# Nanobody replacements against a YlxR domain-containing protein

The target is a YlxR domain-containing protein from Bacilli.

Target sequence: MKPRKIPMRKDIVTGEMVPKKELVRIVRTPEGNVILDPSNRANGRGAYISLSVDVAETAKKKRIFDKVFETKLEEQFYDELIAYVDHQAARKELFGDAK

Starting nanobody, numbered sequentially along the chain: EVQLVESGGGLVQPGGSLRLSCAASGRTSDILAMAWFRQAPGQEREFVAGIAVFTGKTLYADSVRGRFTNSRDNSKNTLYLQMNSLRAEDTAVYYCAASVGIRSRPQEKPSDFDYWGQGTLVTVSS

Predicted complex (target, then binder):
Amino acid sequence: MKPRKIPMRKDIVTGEMVPKKELVRIVRTPEGNVILDPSNRANGRGAYISLSVDVAETAKKKRIFDKVFETKLEEQFYDELIAYVDHQAARKELFGDAK
Amino acid sequence: EVQLVESGGGLVQPGGSLRLSCAASGRTSDILAMAWFRQAPGQEREFVAGIAVFTGKTLYADSVRGRFTNSRDNSKNTLYLQMNSLRAEDTAVYYCAASVGIRSRPQEKPSDFDYWGQGTLVTVSS
């Protein structure tokens, strides 16, 4: 048997180690752009949170990504993150894994 | 692996209306933002309108604000552009674009988008 370890990342809101595929990535690119990047397409310093509406709302309330990325983010960016996470959580409950 | 197909272009009189459609297929669940761009002969591609998929927030170029309406039918993965009060300067090939990320700034540059359709021609004849 050759088990592969599942990549784990810390949810920066809860502090819990979570499988990377159950997280959503936010990244600050070398150019200074902050991007909601679920497809892992952008290069840069990544931070992760669970696909949980409560966690995403907490991230907004505490402005976690402003602190992590050392920049001011518009409220709309957090609203886009919450809406994305809400959609993904609902899909997971209906179909299992996010697809 | 997202495919975008525009339709609805054609010839219309000044003051008229057209509705463009952009049907998305493939890995459509990866799409977080969509937009319309246009390009007249000899011109650069110009941002027209954008929409964030999950919030529905829209953004318009100043030149079309109040005349064009960007909307999306989530059940059909289809982006629409309702164009009213058309003018000769609206004549262009209209392109649909999609992005698999959301930037913390307005996404109005062609480089902000990952997938493109082949375009649909709109001609407004005076």

All structures and binding effects are predictions from modeled interfaces, not measurements.

## Round 1: L32F

L32F is flagged for a possible large affinity loss. The binder's CDR1 leucine rests against target L36, P38 and Y84, whereas the phenylalanine variant cannot be placed reliably. The ring may be too bulky for this hydrophobic patch.

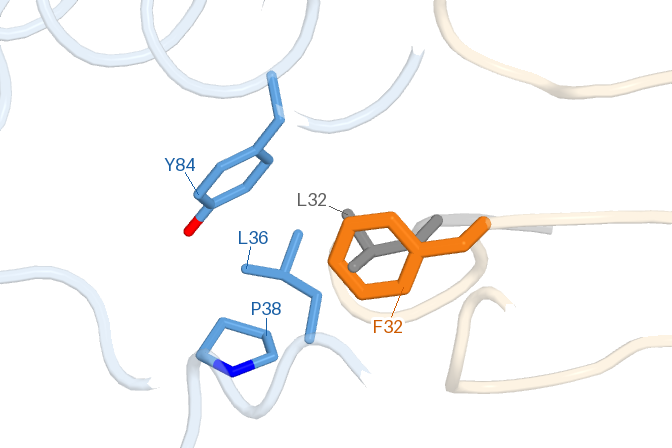
L32F beside target L36, P38 and Y84, with the old side chain gray, the new one orange and target residues blue. Each close-up shows one of several predicted models, with close polar atoms joined by dashes; the discussion ignores those that don't recur across predictions.

## Round 2: V100N

The modeled complex suggests that V100N loosens binding relative to the best design so far. In CDR3, valine contacts target S39 and R41. Asparagine hydrogen-bonds to R41 but loses S39, and the new bond may not repay the cost of desolvating an amide.

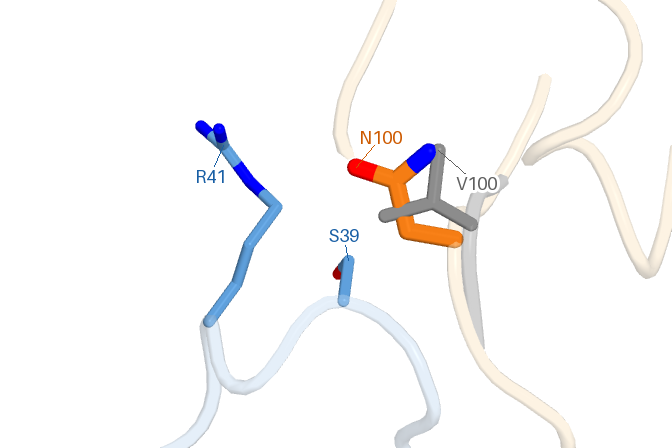
V100N with target S39 and R41.

## Round 3: I102L+R105L

The I102L+R105L variant's predicted affinity sinks far below that of the best design so far. CDR3 residue 102 keeps its backbone hydrogen bond to target L36 but loses its packing there. Binder L105 only grazes target N33, to which arginine hydrogen-bonded. Either loss could matter.

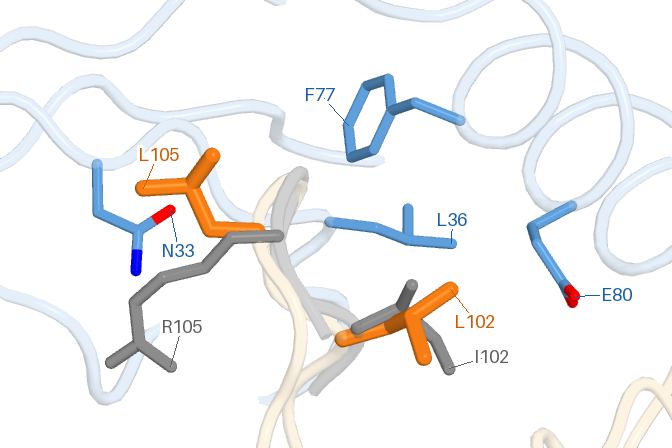
I102L+R105L with target N33, L36, F77 and E80.

## Round 4: F54L+S104D

F54L+S104D is expected to produce much weaker binding. No dependable binding mode emerges. The pair removes a CDR2 ring lying against target A83, Y84 and H87, and puts a charge where a CDR3 serine met hydrophobic target V34 and F77. Both are plausible liabilities.

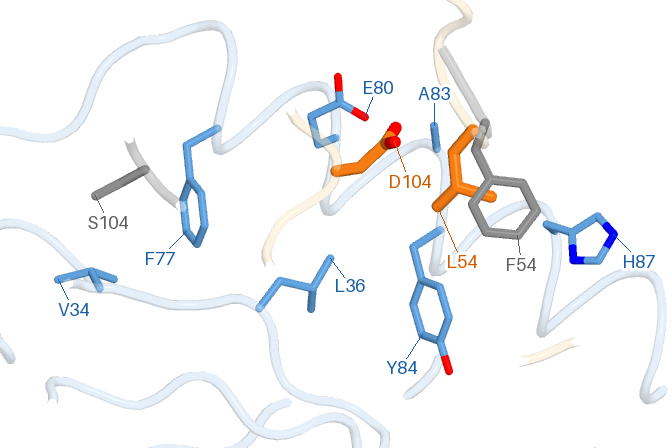
F54L+S104D laid onto the earlier design's pose, with target V34, L36, F77, E80, A83, Y84 and H87.

## Round 5: I102M

According to the prediction, I102M binds far worse than the best design so far. Isoleucine nestles against target L36 and E80, while methionine leaves the complex uncertain. The site may need isoleucine's β-branched shape, which leucine also lacks.

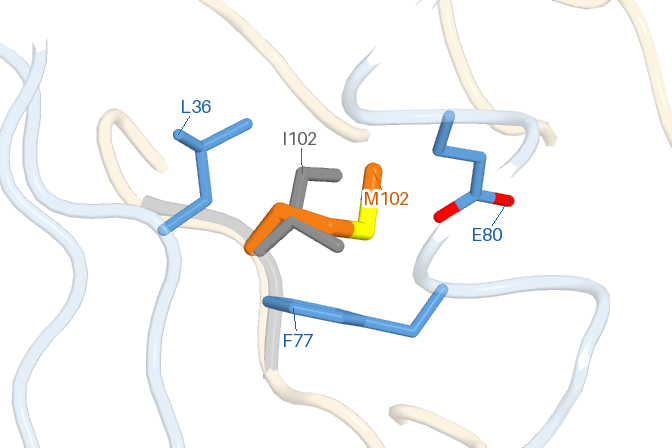
I102M with target L36, F77 and E80.

## Round 6: L32Y+R103D

Predicted binding strength for L32Y+R103D seems much lower than for the best design so far. The binder's placement becomes unreliable. Tyrosine may crowd target L36, P38 and Y84, as suspected for phenylalanine, and aspartate replaces a long CDR3 side chain that leaned on target I35. Their effects cannot be separated.

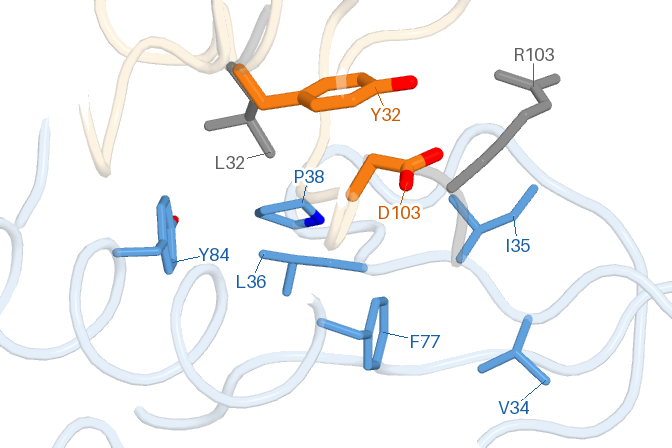
L32Y+R103D laid onto the earlier design's pose, with target V34, I35, L36, P38, F77 and Y84.

## Round 7: I102M+R105S

I102M+R105S is flagged for a possible steep drop in affinity. The contacts with target L36, E80 and N33 give way to an unresolved interface. I102M alone had a similar outcome, so little is learned about R105S.

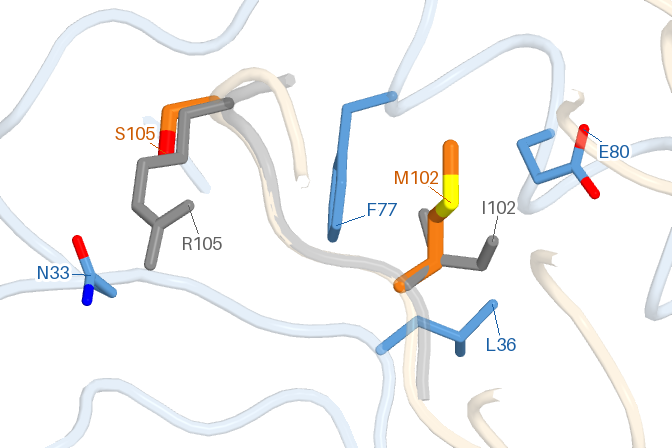
I102M+R105S with target N33, L36, F77 and E80.

## Round 8: S104A

The modeled complex suggests that S104A tightens binding, and it is carried forward. Alanine gives up serine's side-chain hydrogen bond to the target V34 backbone but keeps the backbone-to-backbone bond and the contacts with V34 and F77. This nonpolar spot apparently suits a methyl group better than a hydroxyl.

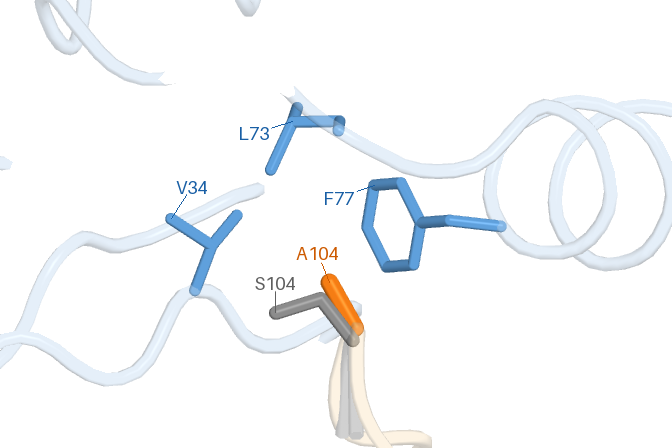
S104A with target V34, L73 and F77.

## Round 9: L32D

The L32D variant's predicted affinity falls far below that of the best design so far. No convincing complex forms in the model. A carboxylate is probably costly to bury against target L36, P38 and Y84, where leucine sat.

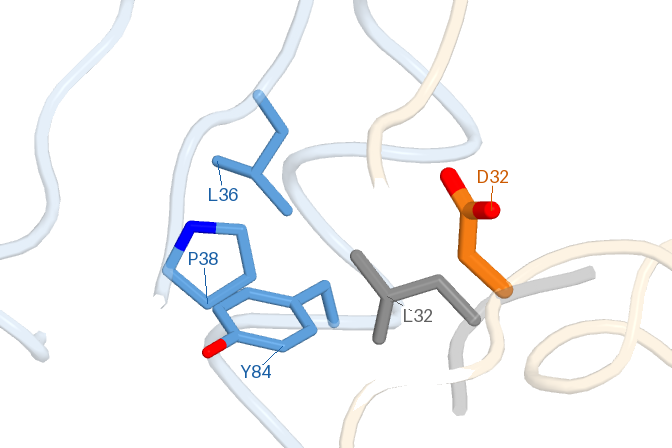
L32D with target L36, P38 and Y84.

## Round 10: D30N+R105K

D30N+R105K is expected to weaken binding greatly. The binder's orientation becomes uncertain. Its CDR1 D30 only brushed target S39, while its R105 hydrogen-bonded to target N33. These contacts do not explain so large an effect from two conservative replacements.

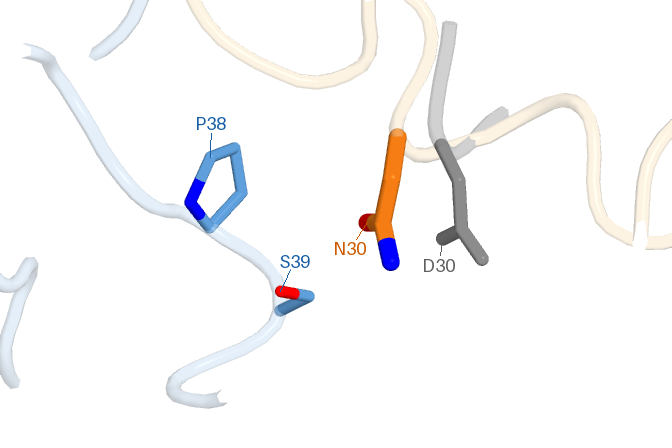
D30N with target P38 and S39.

## Round 11: K57F+G101V

According to the prediction, K57F+G101V binds about as well as the best design so far, and it is not kept. F57 in CDR2 meets target Q76, and V101 in CDR3 meets target I35 and D37, where the old residues made only marginal contacts. Binder I102 also reaches target F77. However, binder V100 loses target S39 and binder Y115 loses a hydrogen bond to target R41, so gains and losses may cancel.

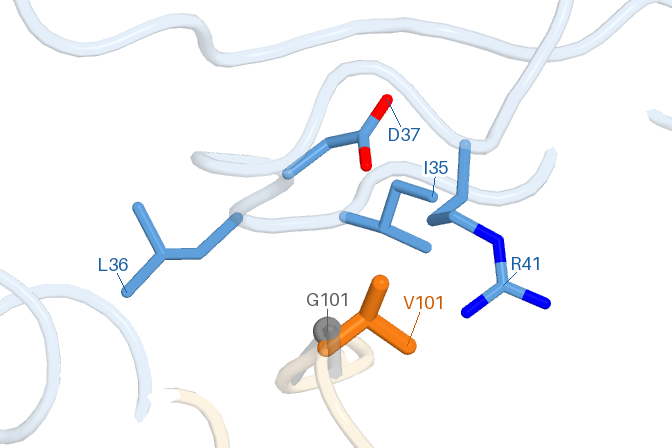
G101V with target I35, L36, D37 and R41.

## Round 12: K57R

Predicted binding strength for K57R seems lower than for the best design so far. Lysine skims target Q76 and E80, whereas arginine lies against Q76 and forms a salt bridge with E80. The added contacts do not account for the decline.

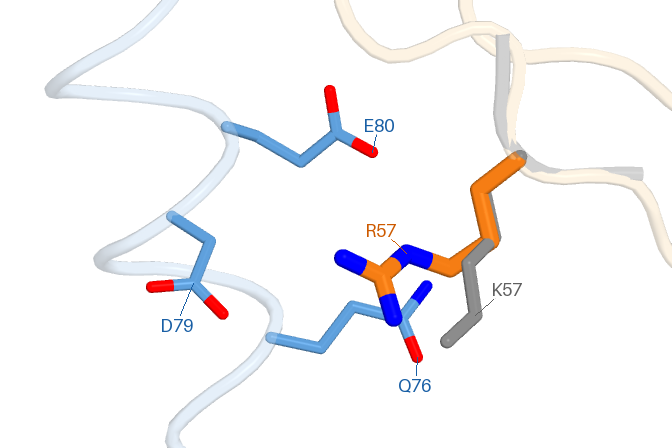
K57R with target Q76, D79 and E80.

## Round 13: A52S+G101V

A52S+G101V is flagged for a possible affinity gain, and both replacements are carried forward. In CDR2, serine hydrogen-bonds to target E80, which alanine hardly reached. Binder V101 again meets target I35 and D37, and binder I102 reaches target F77. Binder D114 gains a salt bridge with target R41, while binder R105 loses its bond to target N33. Added polar pairing and packing may both help, but neither replacement is tested alone.

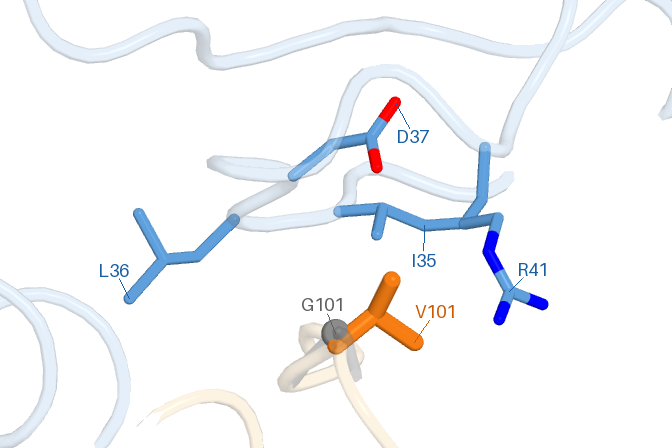
G101V with target I35, L36, D37 and R41.

## Round 14: A104G

The modeled complex suggests that A104G loosens binding sharply relative to the best design so far. The backbone bond to target V34 survives, but packing against V34 and F77 disappears. The methyl group seems to fill needed space, and glycine may also make the loop more flexible.

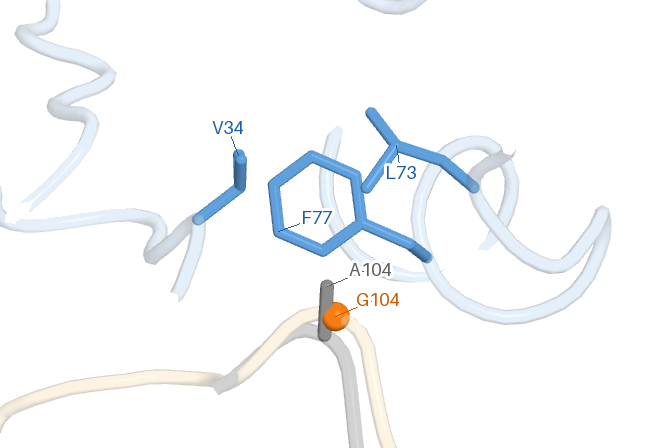
A104G with target V34, L73 and F77.

## Round 15: R103Y

The R103Y variant's predicted affinity rises above that of the best design so far, and it is carried forward. Arginine contacted target I35, while tyrosine covers both I35 and N33, and binder R105 regains its hydrogen bond to N33. A flat ring probably fits this target strand more fully.

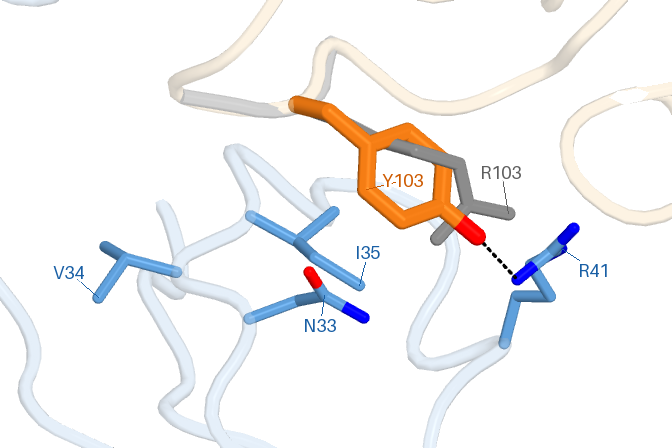
R103Y with target N33, V34, I35 and R41.

## Round 16: T55Q

T55Q is expected to leave binding essentially unaltered, and it is not kept. This CDR2 position loses its hydrogen bond to target E80 but stays against that residue and reaches target D79. The exchange may be roughly even.

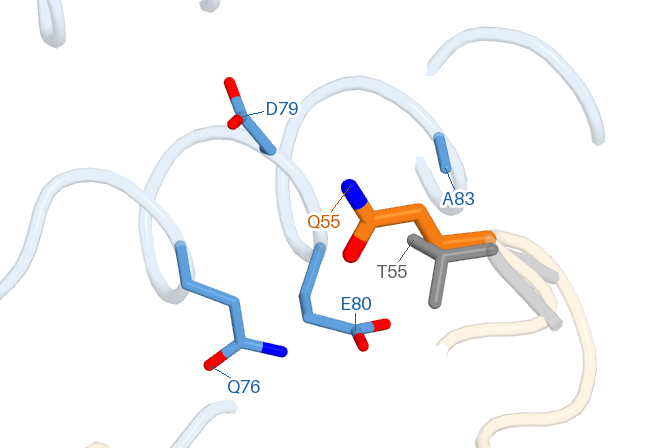
T55Q with target Q76, D79, E80 and A83.

## Round 17: D114T

According to the prediction, D114T binds much like the best design so far, and it is not kept. The CDR3 aspartate's salt bridge with target R41 gives way to a glancing contact, suggesting that this ion pair contributes little.

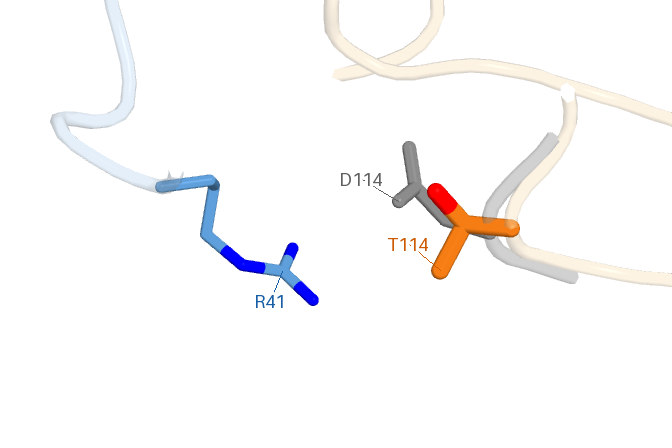
D114T with target R41.

## Round 18: F113L

Predicted binding strength for F113L seems level with the best design so far, and it is not kept. Neither side chain at this CDR3 position makes a persistent target contact, which fits the neutral result.

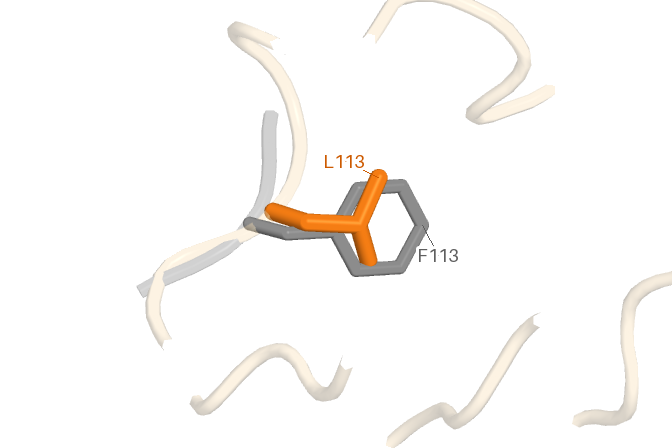
F113L, with no target residue close enough to be drawn.

## Final design: A52S+G101V+R103Y+S104A

The best design overall comes from round 15. It has a confidently modeled interface and is predicted to bind far better than the starting nanobody.

Final sequence: EVQLVESGGGLVQPGGSLRLSCAASGRTSDILAMAWFRQAPGQEREFVAGISVFTGKTLYADSVRGRFTNSRDNSKNTLYLQMNSLRAEDTAVYYCAASVVIYARPQEKPSDFDYWGQGTLVTVSS

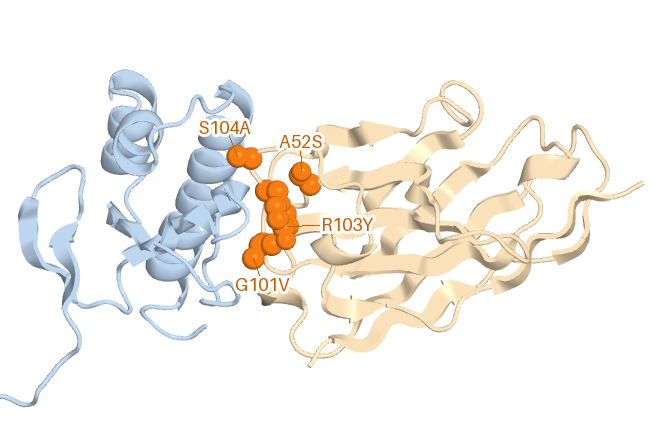
The final complex, with the target pale blue, the binder pale orange and side chains that differ from the start as orange spheres.

## What the predictions favor

The predictions favor a CDR3 that runs along the target's N33–L36 strand, with backbone hydrogen bonds from binder 102 to target L36 and binder 104 to target V34. On the binder, they prefer isoleucine at 102, tyrosine at 103 and alanine at 104, with valine at 100 beside target R41. Binder L32 supplies a medium-sized aliphatic side chain for target L36, P38 and Y84.

The binder's S52 hydroxyl, facing target E80, and its V101, against target I35 and D37, are supported as a pair. Binder F54, against target A83, Y84 and H87, and binder R105, bonded to target N33, are prudent to retain, although neither is varied alone. Binder positions 55, 113 and 114 tolerate the replacements tried.

The predictions disfavor a ring or negative charge at binder 32, methionine at 102 and glycine at 104. They also caution against adding polar contacts for their own sake, since asparagine at binder 100 and arginine at 57 each gain one yet lower predicted affinity.